Designing a minibinder against the hemin uptake protein HemP

The target is HemP, a hemin uptake protein from Burkholderiaceae; the sequence used may be just one domain of it. Its binding site combines a largely hydrophobic helical surface with loops near both ends of the chain.

Target sequence: MKAIEHDCTSGEPLRLSAHEIATLLLLLHAPVDLIAATPDVISLRESELVHLVESKQGQTMFAITDKGNAVLRILGAR

Starting minibinder, 86 residues: SELLKEIEREFNRMSVSERASYLIEAVAYLAGKSPEARRVAREAARRFLRNYRKNGSLEEYVRFRRDLARAFAKYDPKFAEYVLSQ

This is the structural model for those sequences.
């Protein structure tokens, strides 16, 4: 399967990779622990699509923002 | 300009098949990642089918359904069959 960025004659690739979209879908399901800071999560945080929150137990977690939710809606992914 | 507007413009420039490939790649990644990610992938796949059935042509839907089922064929063949039956 070709990556979307390899279809260069039809336009610019989307700014978010498929892996970043997949990561947003995971975070839509449930926040993840801070220790799971991957490059995809860090990149999404830099774009404000993900932010840090605290659970009731005091754990720092990554969670999708309202902006991240909006991206998924634009893409038809929710 | 604002990130959301930029993403919307880029997505709107893409053909239906280009958009579908993007979503299929994301789901395929999740389906192969772990049992928990696969569960999320199945939930996403159901949403995508509903959206494509509502908004796509019959030909686009049939192709999308086939490609979506293929993403699960290795890891969850029962779900792949479910997708094809939709």
């Amino acid at each position: 399967m070709k990556a979307i960025e390899h279809d260069c004659t039809s336009g610019e690739p989307l700014r978010l990779s498929a892996h970043e979209i997949a990561t947003l879908l995971l975070l839509l399901h449930a926040p993840v622990d801070l220790i799971a800071a991957t490059p995809d999560v860090i990149s999404l945080r830099e774009s404000e699509l993900v932010h840090l929150v605290e659970s009731k137990q005091g754990q720092t977690m990554f969670a999708i923002t309202d902006k991240g939710n909006a991206v998924l809606r634009i893409l038809g992914a929710r | 300009s604002e990130l959301l507007k930029e993403i919307e413009r880029e997505f709107n420039r893409m053909s239906v098949s280009e958009r579908a490939s993007y979503l299929i790649e994301a789901v395929a990644y999740l389906a192969g990642k772990s049992p928990e990610a696969r569960r999320v992938a199945r939930e996403a796949a159901r949403r995508f089918l509903r959206n494509y059935r509502k908004n796509g042509s019959l030909e686009e839907y049939v192709r999308f359904r086939r490609d979506l089922a293929r993403a699960f064929a290795k890891y969850d063949p029962k779900f792949a069959e479910y997708v094809l039956s939709q």

The binder's first helix lies against the target's Leu14 to Leu16 loop and its Ala70 to Leu75 helical stretch. The second covers target Ala18 to Leu26, and the third runs from target His29 to the C-terminal tail. All structures and outcomes here are computed rather than measured, with each effect resting on a prediction model's score for the interface. Each round mutates the working design, the best one so far.

Round 1 makes I7R in the first helix, where Ile7 rests against target Leu16 and Val71. Predicted binding is greatly reduced. The binder shifts, Arg7 only grazes target Pro13, Ser47 and Leu49, and binder Glu6 loses its salt bridge to target Arg15. A long, charged side chain probably cannot be accommodated in this hydrophobic spot.

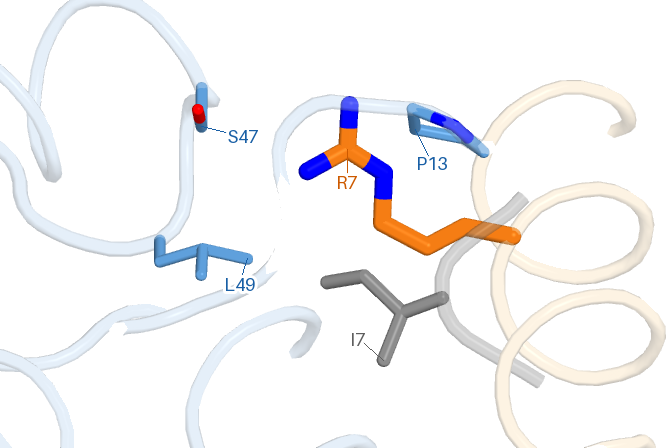
I7R, with the old binder laid onto the new pose, showing the old side chain in gray, the new one in orange, and target Pro13, Ser47 and Leu49 in blue. The close-ups each come from a single predicted structure, whose polar contacts are dashed; the text follows the consensus of the predictions, so the two can differ.

Round 2 tries E10K. Binder Glu10 lies against target Leu14 and hydrogen bonds to the backbone of target Arg15. The modelled interaction gets weaker. Lys10 hardly reaches Leu14, and both the hydrogen bond and the binder's Glu6 salt bridge disappear. A positive charge likely sits poorly beside the target's arginine.

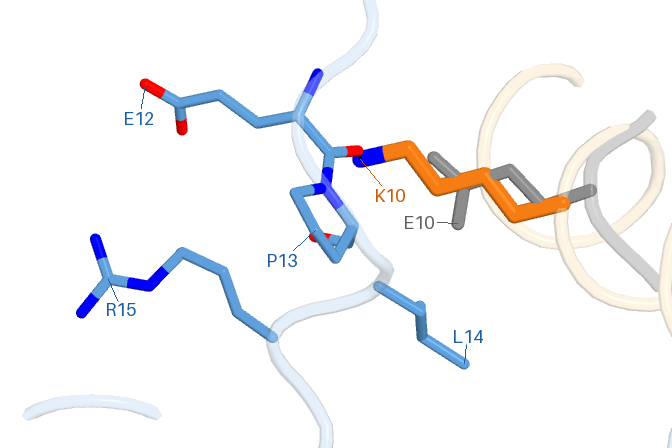
E10K beside target Glu12, Pro13, Leu14 and Arg15.

Round 3 combines I7V+E10Q+Y22F+R39E. Besides Ile7 and Glu10, this changes Tyr22, which meets target Leu14, Ser17 and Ile21 from the second helix, and Arg39, which brushes target His29 from the third. Predicted binding is improved, and this becomes the working design. Val7 touches its hydrophobic patch lightly, Gln10 keeps the backbone hydrogen bond and adds packing against target Arg15, Phe22 picks up target Ala18, and Glu39 has no stable contact. A better fit along the loop may help, but no single mutation can take the credit.

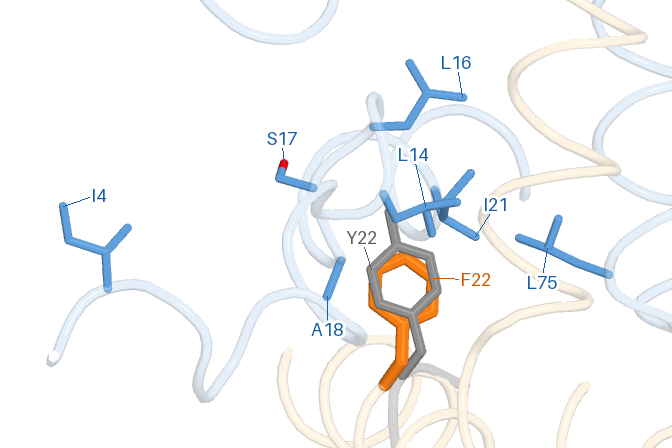
Y22F among target residues including Leu14, Ser17, Ala18 and Ile21.

Round 4 alters the binder's N-terminal end with S1Y+L3T+E6N+V7I. Ser1 grazes target Lys67, Leu3 leans on target Arg15 and Leu49, Glu6 pairs with that arginine, and Val7 sits loosely in its patch. The variant is far inferior by the score. Ile7 packs more fully, but Thr3 and Asn6 make only glancing contacts, and binder Gln10 trades its backbone hydrogen bond from target Arg15 to Leu16. Loosening the hold on Arg15 plausibly outweighs the added packing.

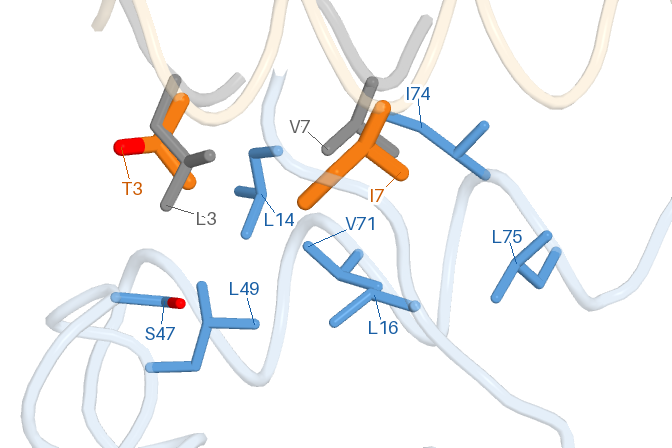
V7I and L3T with target Leu14, Leu16, Ser47, Leu49 and Val71.

Round 5 tests V40A in the third helix, where Val40 contacts target Leu25, Leu26 and His29. The mutation is predicted to strengthen binding and is carried forward. Ala40 still meets Leu26 and His29, while binder Glu39 and Glu43 now settle against the histidine, Glu43 with a hydrogen bond. The smaller side chain seems to let its neighbors approach.

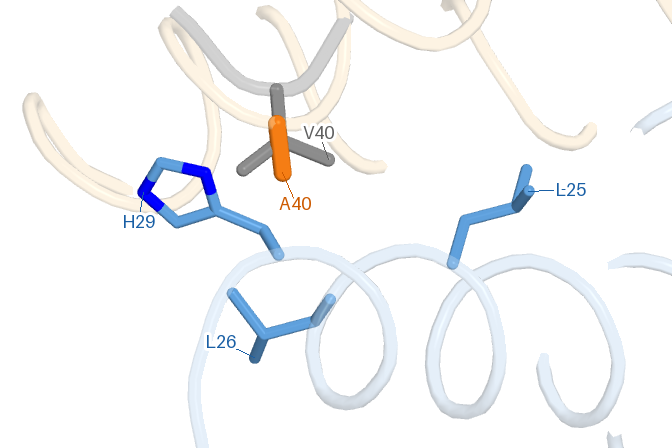
V40A facing target Leu25, Leu26 and His29.

Round 6 pairs Y29F+A40M, changing that alanine along with Tyr29, which lies on target His19 and Ala22. The modelled interaction gets much weaker. Phe29 keeps both partners, whereas Met40 retains only target His29, and the binder's distant Glu6 salt bridge is lost. Crowding at position 40 would agree with the previous round, although the two mutations are not separated.

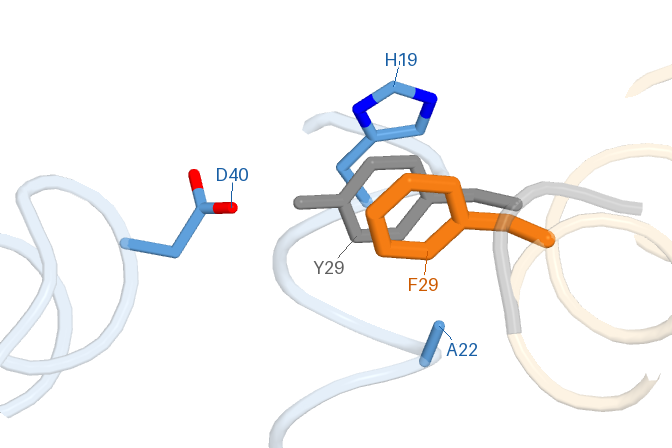
Y29F with target His19, Ala22 and Asp40.

Round 7 introduces Q10E+E18D+S21V+A44M. Gln10 holds the target's Leu14 and Arg15, Glu18 skims target Thr9 and Ser10, Ser21 has no lasting contact, and Ala44 sits on target Leu25. Predicted binding is sharply reduced. Glu10 keeps Leu14 but loses the backbone hydrogen bond, Asp18 and Val21 make no stable contact, and Met44 extends to target Ala77. The lost bond may contribute, but glutamate made it in the starting design, so the other mutations probably matter too.

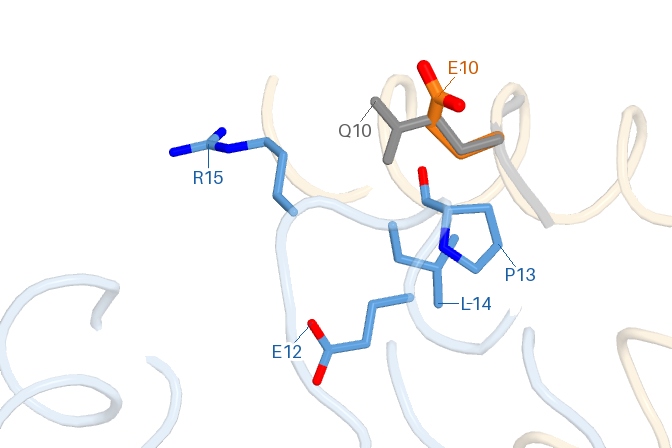
Q10E against the target loop from Glu12 to Arg15.

Round 8 makes S17R, at a second-helix serine with no persistent target contact. Predicted binding is essentially unchanged, and the working design keeps its serine. Arg17 finds no partner either, which suggests that this position lies outside the interface.

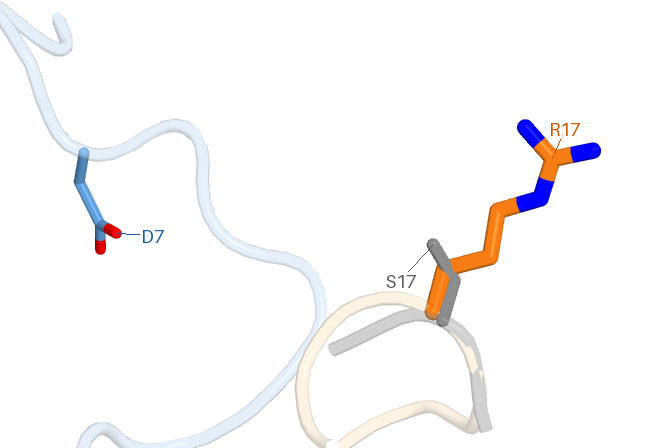
S17R shown with target Asp7.

Round 9 applies L4M+Q10L+R13E+F48M. Leu4 covers target Ala70, Val71 and Ile74, Gln10 bonds to the loop, Arg13 brushes target Glu12, and Phe48 spans target Leu25, Gly76 and Ala77. This set is inferior by the score. The binder shifts, leaving Met4 with only Ala70 and Met48 with only Ala77. Leu10 meets target Ile4 and Leu14 without a hydrogen bond, and Glu13 has no partner. Thinner packing and the missing bond are both plausible causes.

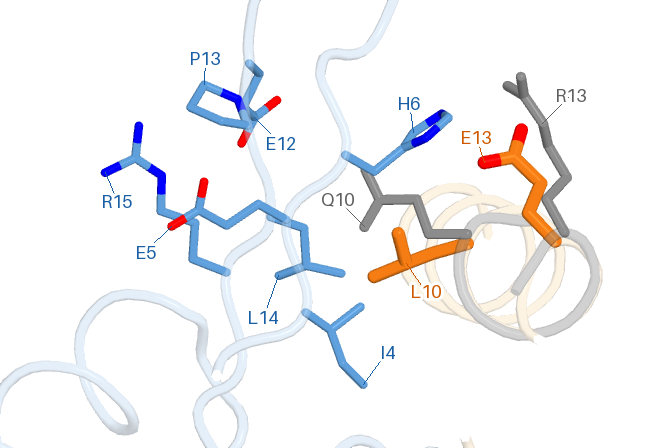
Q10L and R13E near target Ile4 and the Glu12 to Arg15 loop.

Round 10 brings in E6D+F11A+M14I+L30F. Glu6 pairs with target Arg15, Phe11 contacts target Leu14 and Leu75, Met14 also meets that Leu14, and Leu30 rests on target Ala22 and Leu25. The combination is predicted to weaken binding severely. The binder cannot be placed reliably, so its new contacts are unknown. Removing a ring at position 11 could leave a cavity, while adding one at 30 could crowd the target helix.

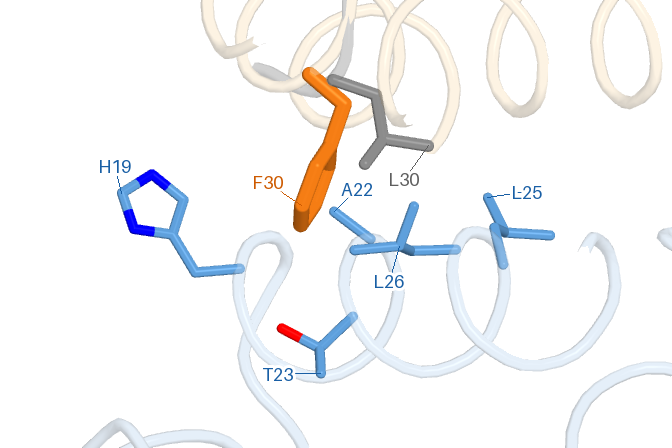
L30F, with the variant laid onto the earlier design's pose, near target Ala22, Leu25 and Leu26.

Round 11 tests E6D+E8P+Y29R+A37V. Along with the Glu6 salt bridge, this involves Glu8 on target Ile74, Tyr29 on target His19 and Ala22, and Ala37, which just reaches target Leu26. The modelled interaction is far weaker. There is no trustworthy arrangement from which to read contacts. Proline tends to disrupt helices, making Pro8 a suspect, though its effect is not isolated.

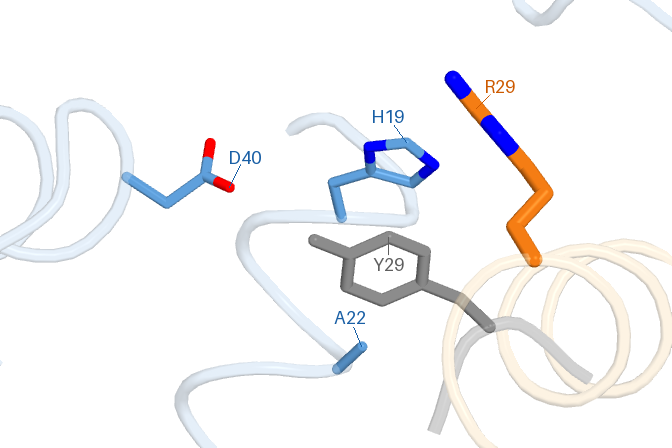
Y29R, overlaid on the earlier design's pose, with target His19, Ala22 and Asp40.

Round 12 makes F11W+E36I. Phe11 lies against target Leu14 and Leu75, and Glu36 skims target Leu26, His29 and Ala30. The pair is superior by the score and joins the working design. Trp11 keeps both leucines and adds target Ile74, Ile36 remains in light contact, and binder Gln10 gains target Glu12 and Pro13. The larger ring may better fill the space between the target's loop and helix, but E36I could also contribute.

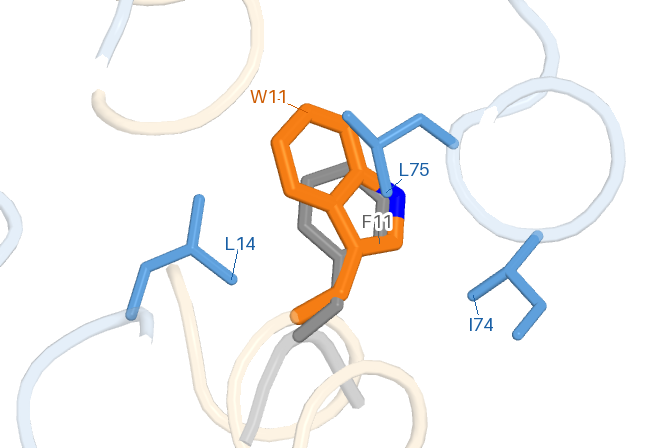
F11W with target Leu14, Ile74 and Leu75.

Round 13 tries Q10Y+R13Y+E25S+L30F. Gln10 now runs along target Glu12 to Arg15, hydrogen bonding to the backbones of Pro13 and Arg15. Binder Arg13 grazes target Glu12, Glu25 meets target Ala18, and Leu30 contacts target Ala22 and Leu25. Predicted binding is greatly reduced. No dependable placement emerges, so contacts cannot explain it. The new rings may be too bulky; L30F has now accompanied this result twice, though never on its own.

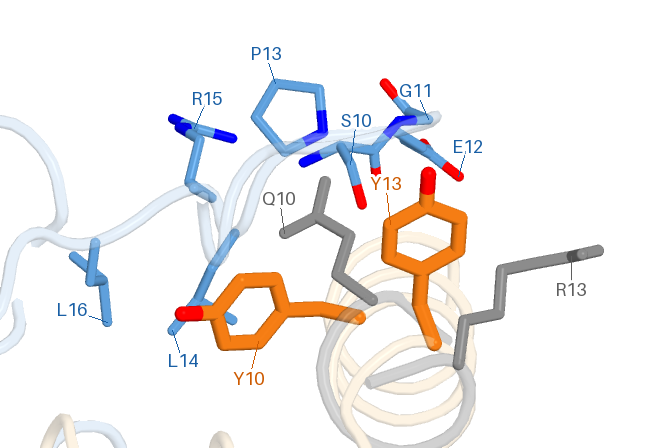
Q10Y and R13Y, overlaid on the earlier design's pose, along target Ser10 to Leu16.

Round 14 introduces F22R+E39Q. Phe22 covers target Leu14, Ser17, Ala18 and Ile21, and Glu39 hydrogen bonds to target His29. The modelled interaction weakens. Gln39 preserves the histidine contacts, while Arg22 gains a hydrogen bond to the backbone of target Leu16 but gives up Leu14. The binder's Glu6 salt bridge also goes. The new polar contact probably does not repay the loss of aromatic packing.

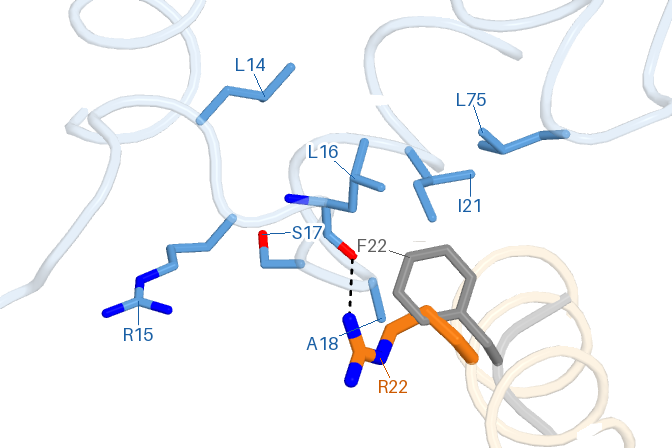
F22R beside target Leu14 to Ala18, Ile21 and Leu75.

Round 15 tests Y29Q, replacing the ring that lies on target His19 and Ala22. The score is about the same, so Tyr29 stays. Gln29 contacts the same residues, suggesting that this position does not need an aromatic side chain.

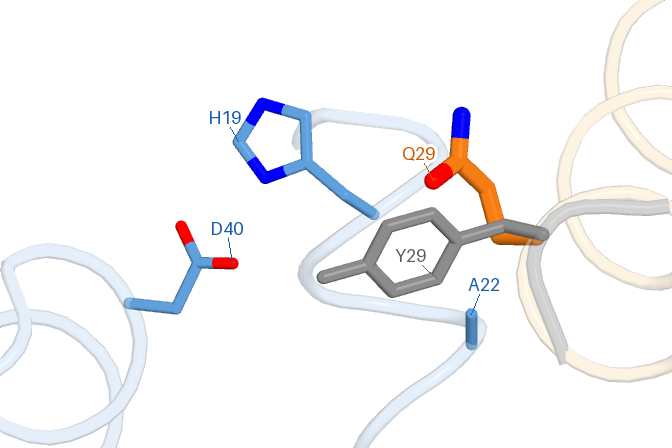
Y29Q with target His19, Ala22 and Asp40.

Round 16 pairs Q10L+L23E. Gln10 is bonded to the target's loop backbone, and Leu23 lightly touches target Leu75. Predicted binding is reduced. Leu10 rests on target Glu12 and Leu14 but cannot make the hydrogen bonds, and the binder's Glu6 salt bridge is lost. Glu23 still just reaches Leu75. Both the missing bonds and a charge near a hydrophobic surface could be costly.

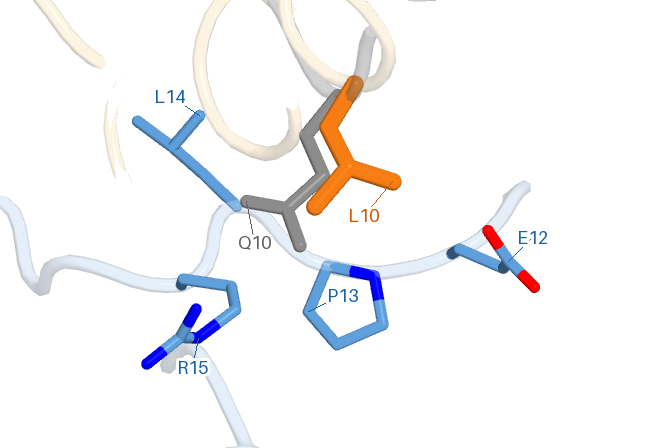
Q10L beside target Glu12, Pro13, Leu14 and Arg15.

Round 17 combines L3K+Q10E+R13F+N51T. Leu3 leans on target Arg15 and Leu49, Gln10 follows the loop, Arg13 brushes target Glu12, and Asn51 hydrogen bonds to the backbone of target Gly76. The variant is inferior by the score. Glu10 keeps the backbone bond to Arg15 and adds a salt bridge to it, but loses the bond to target Pro13. Lys3 merely grazes target Ser47, Phe13 has no stable contact, and Thr51 lacks the asparagine's hydrogen bond. These losses apparently outweigh the new charge pair.

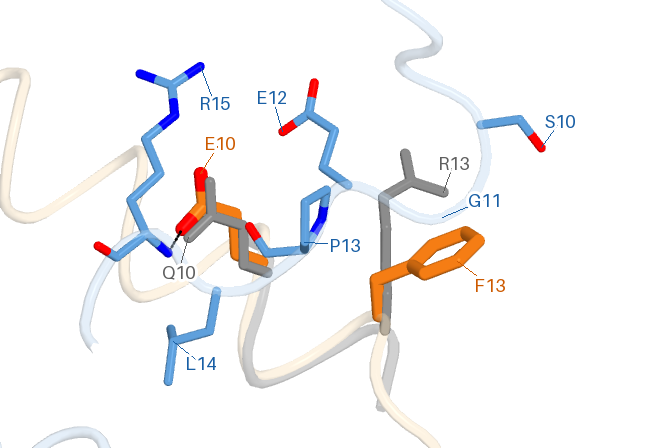
Q10E and R13F along target Ser10 to Arg15.

The best design overall is the one from round 12, carrying I7V+E10Q+F11W+Y22F+E36I+R39E+V40A. Its predicted binding is much improved over the start, and its interface is modelled with confidence.

Final sequence: SELLKEVERQWNRMSVSERASFLIEAVAYLAGKSPIAREAAREAARRFLRNYRKNGSLEEYVRFRRDLARAFAKYDPKFAEYVLSQ

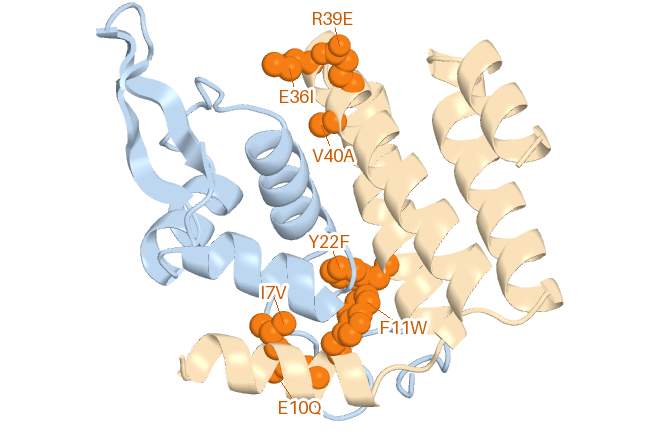
The final complex, with the target pale blue, the binder pale orange, and side chains that differ from the start as orange spheres.

The predictions favor a binder that holds the target's Glu12 to Arg15 loop with well-placed polar groups. Binder Gln10 hydrogen bonds to its backbone, while Glu6 and Arg9 form salts bridges with target Arg15 and Glu12. Hydrophobic side chains surround them: leucines at binder positions 3 and 4, a compact aliphatic residue at 7, and aromatic rings at 11 and 22 that share target Leu14 and reach the neighboring helices.

Across the rest of the site, the favored design places Leu30 and Ala44 on target Leu25 and keeps position 40 small, with its Glu39 and Glu43 bonding to target His29. Binder Arg47, Phe48 and Asn51 hold the target's tail, while position 17 tolerates arginine and 29 tolerates glutamine. The predictions argue most directly against arginine at 7 and lysine at 10. From combined mutations, and so less certainly, they also discourage bulkier residues at 30 and 40, removing the rings at 11 and 22, proline in the first helix, and side chains at 10 that cannot bond to the loop's backbone.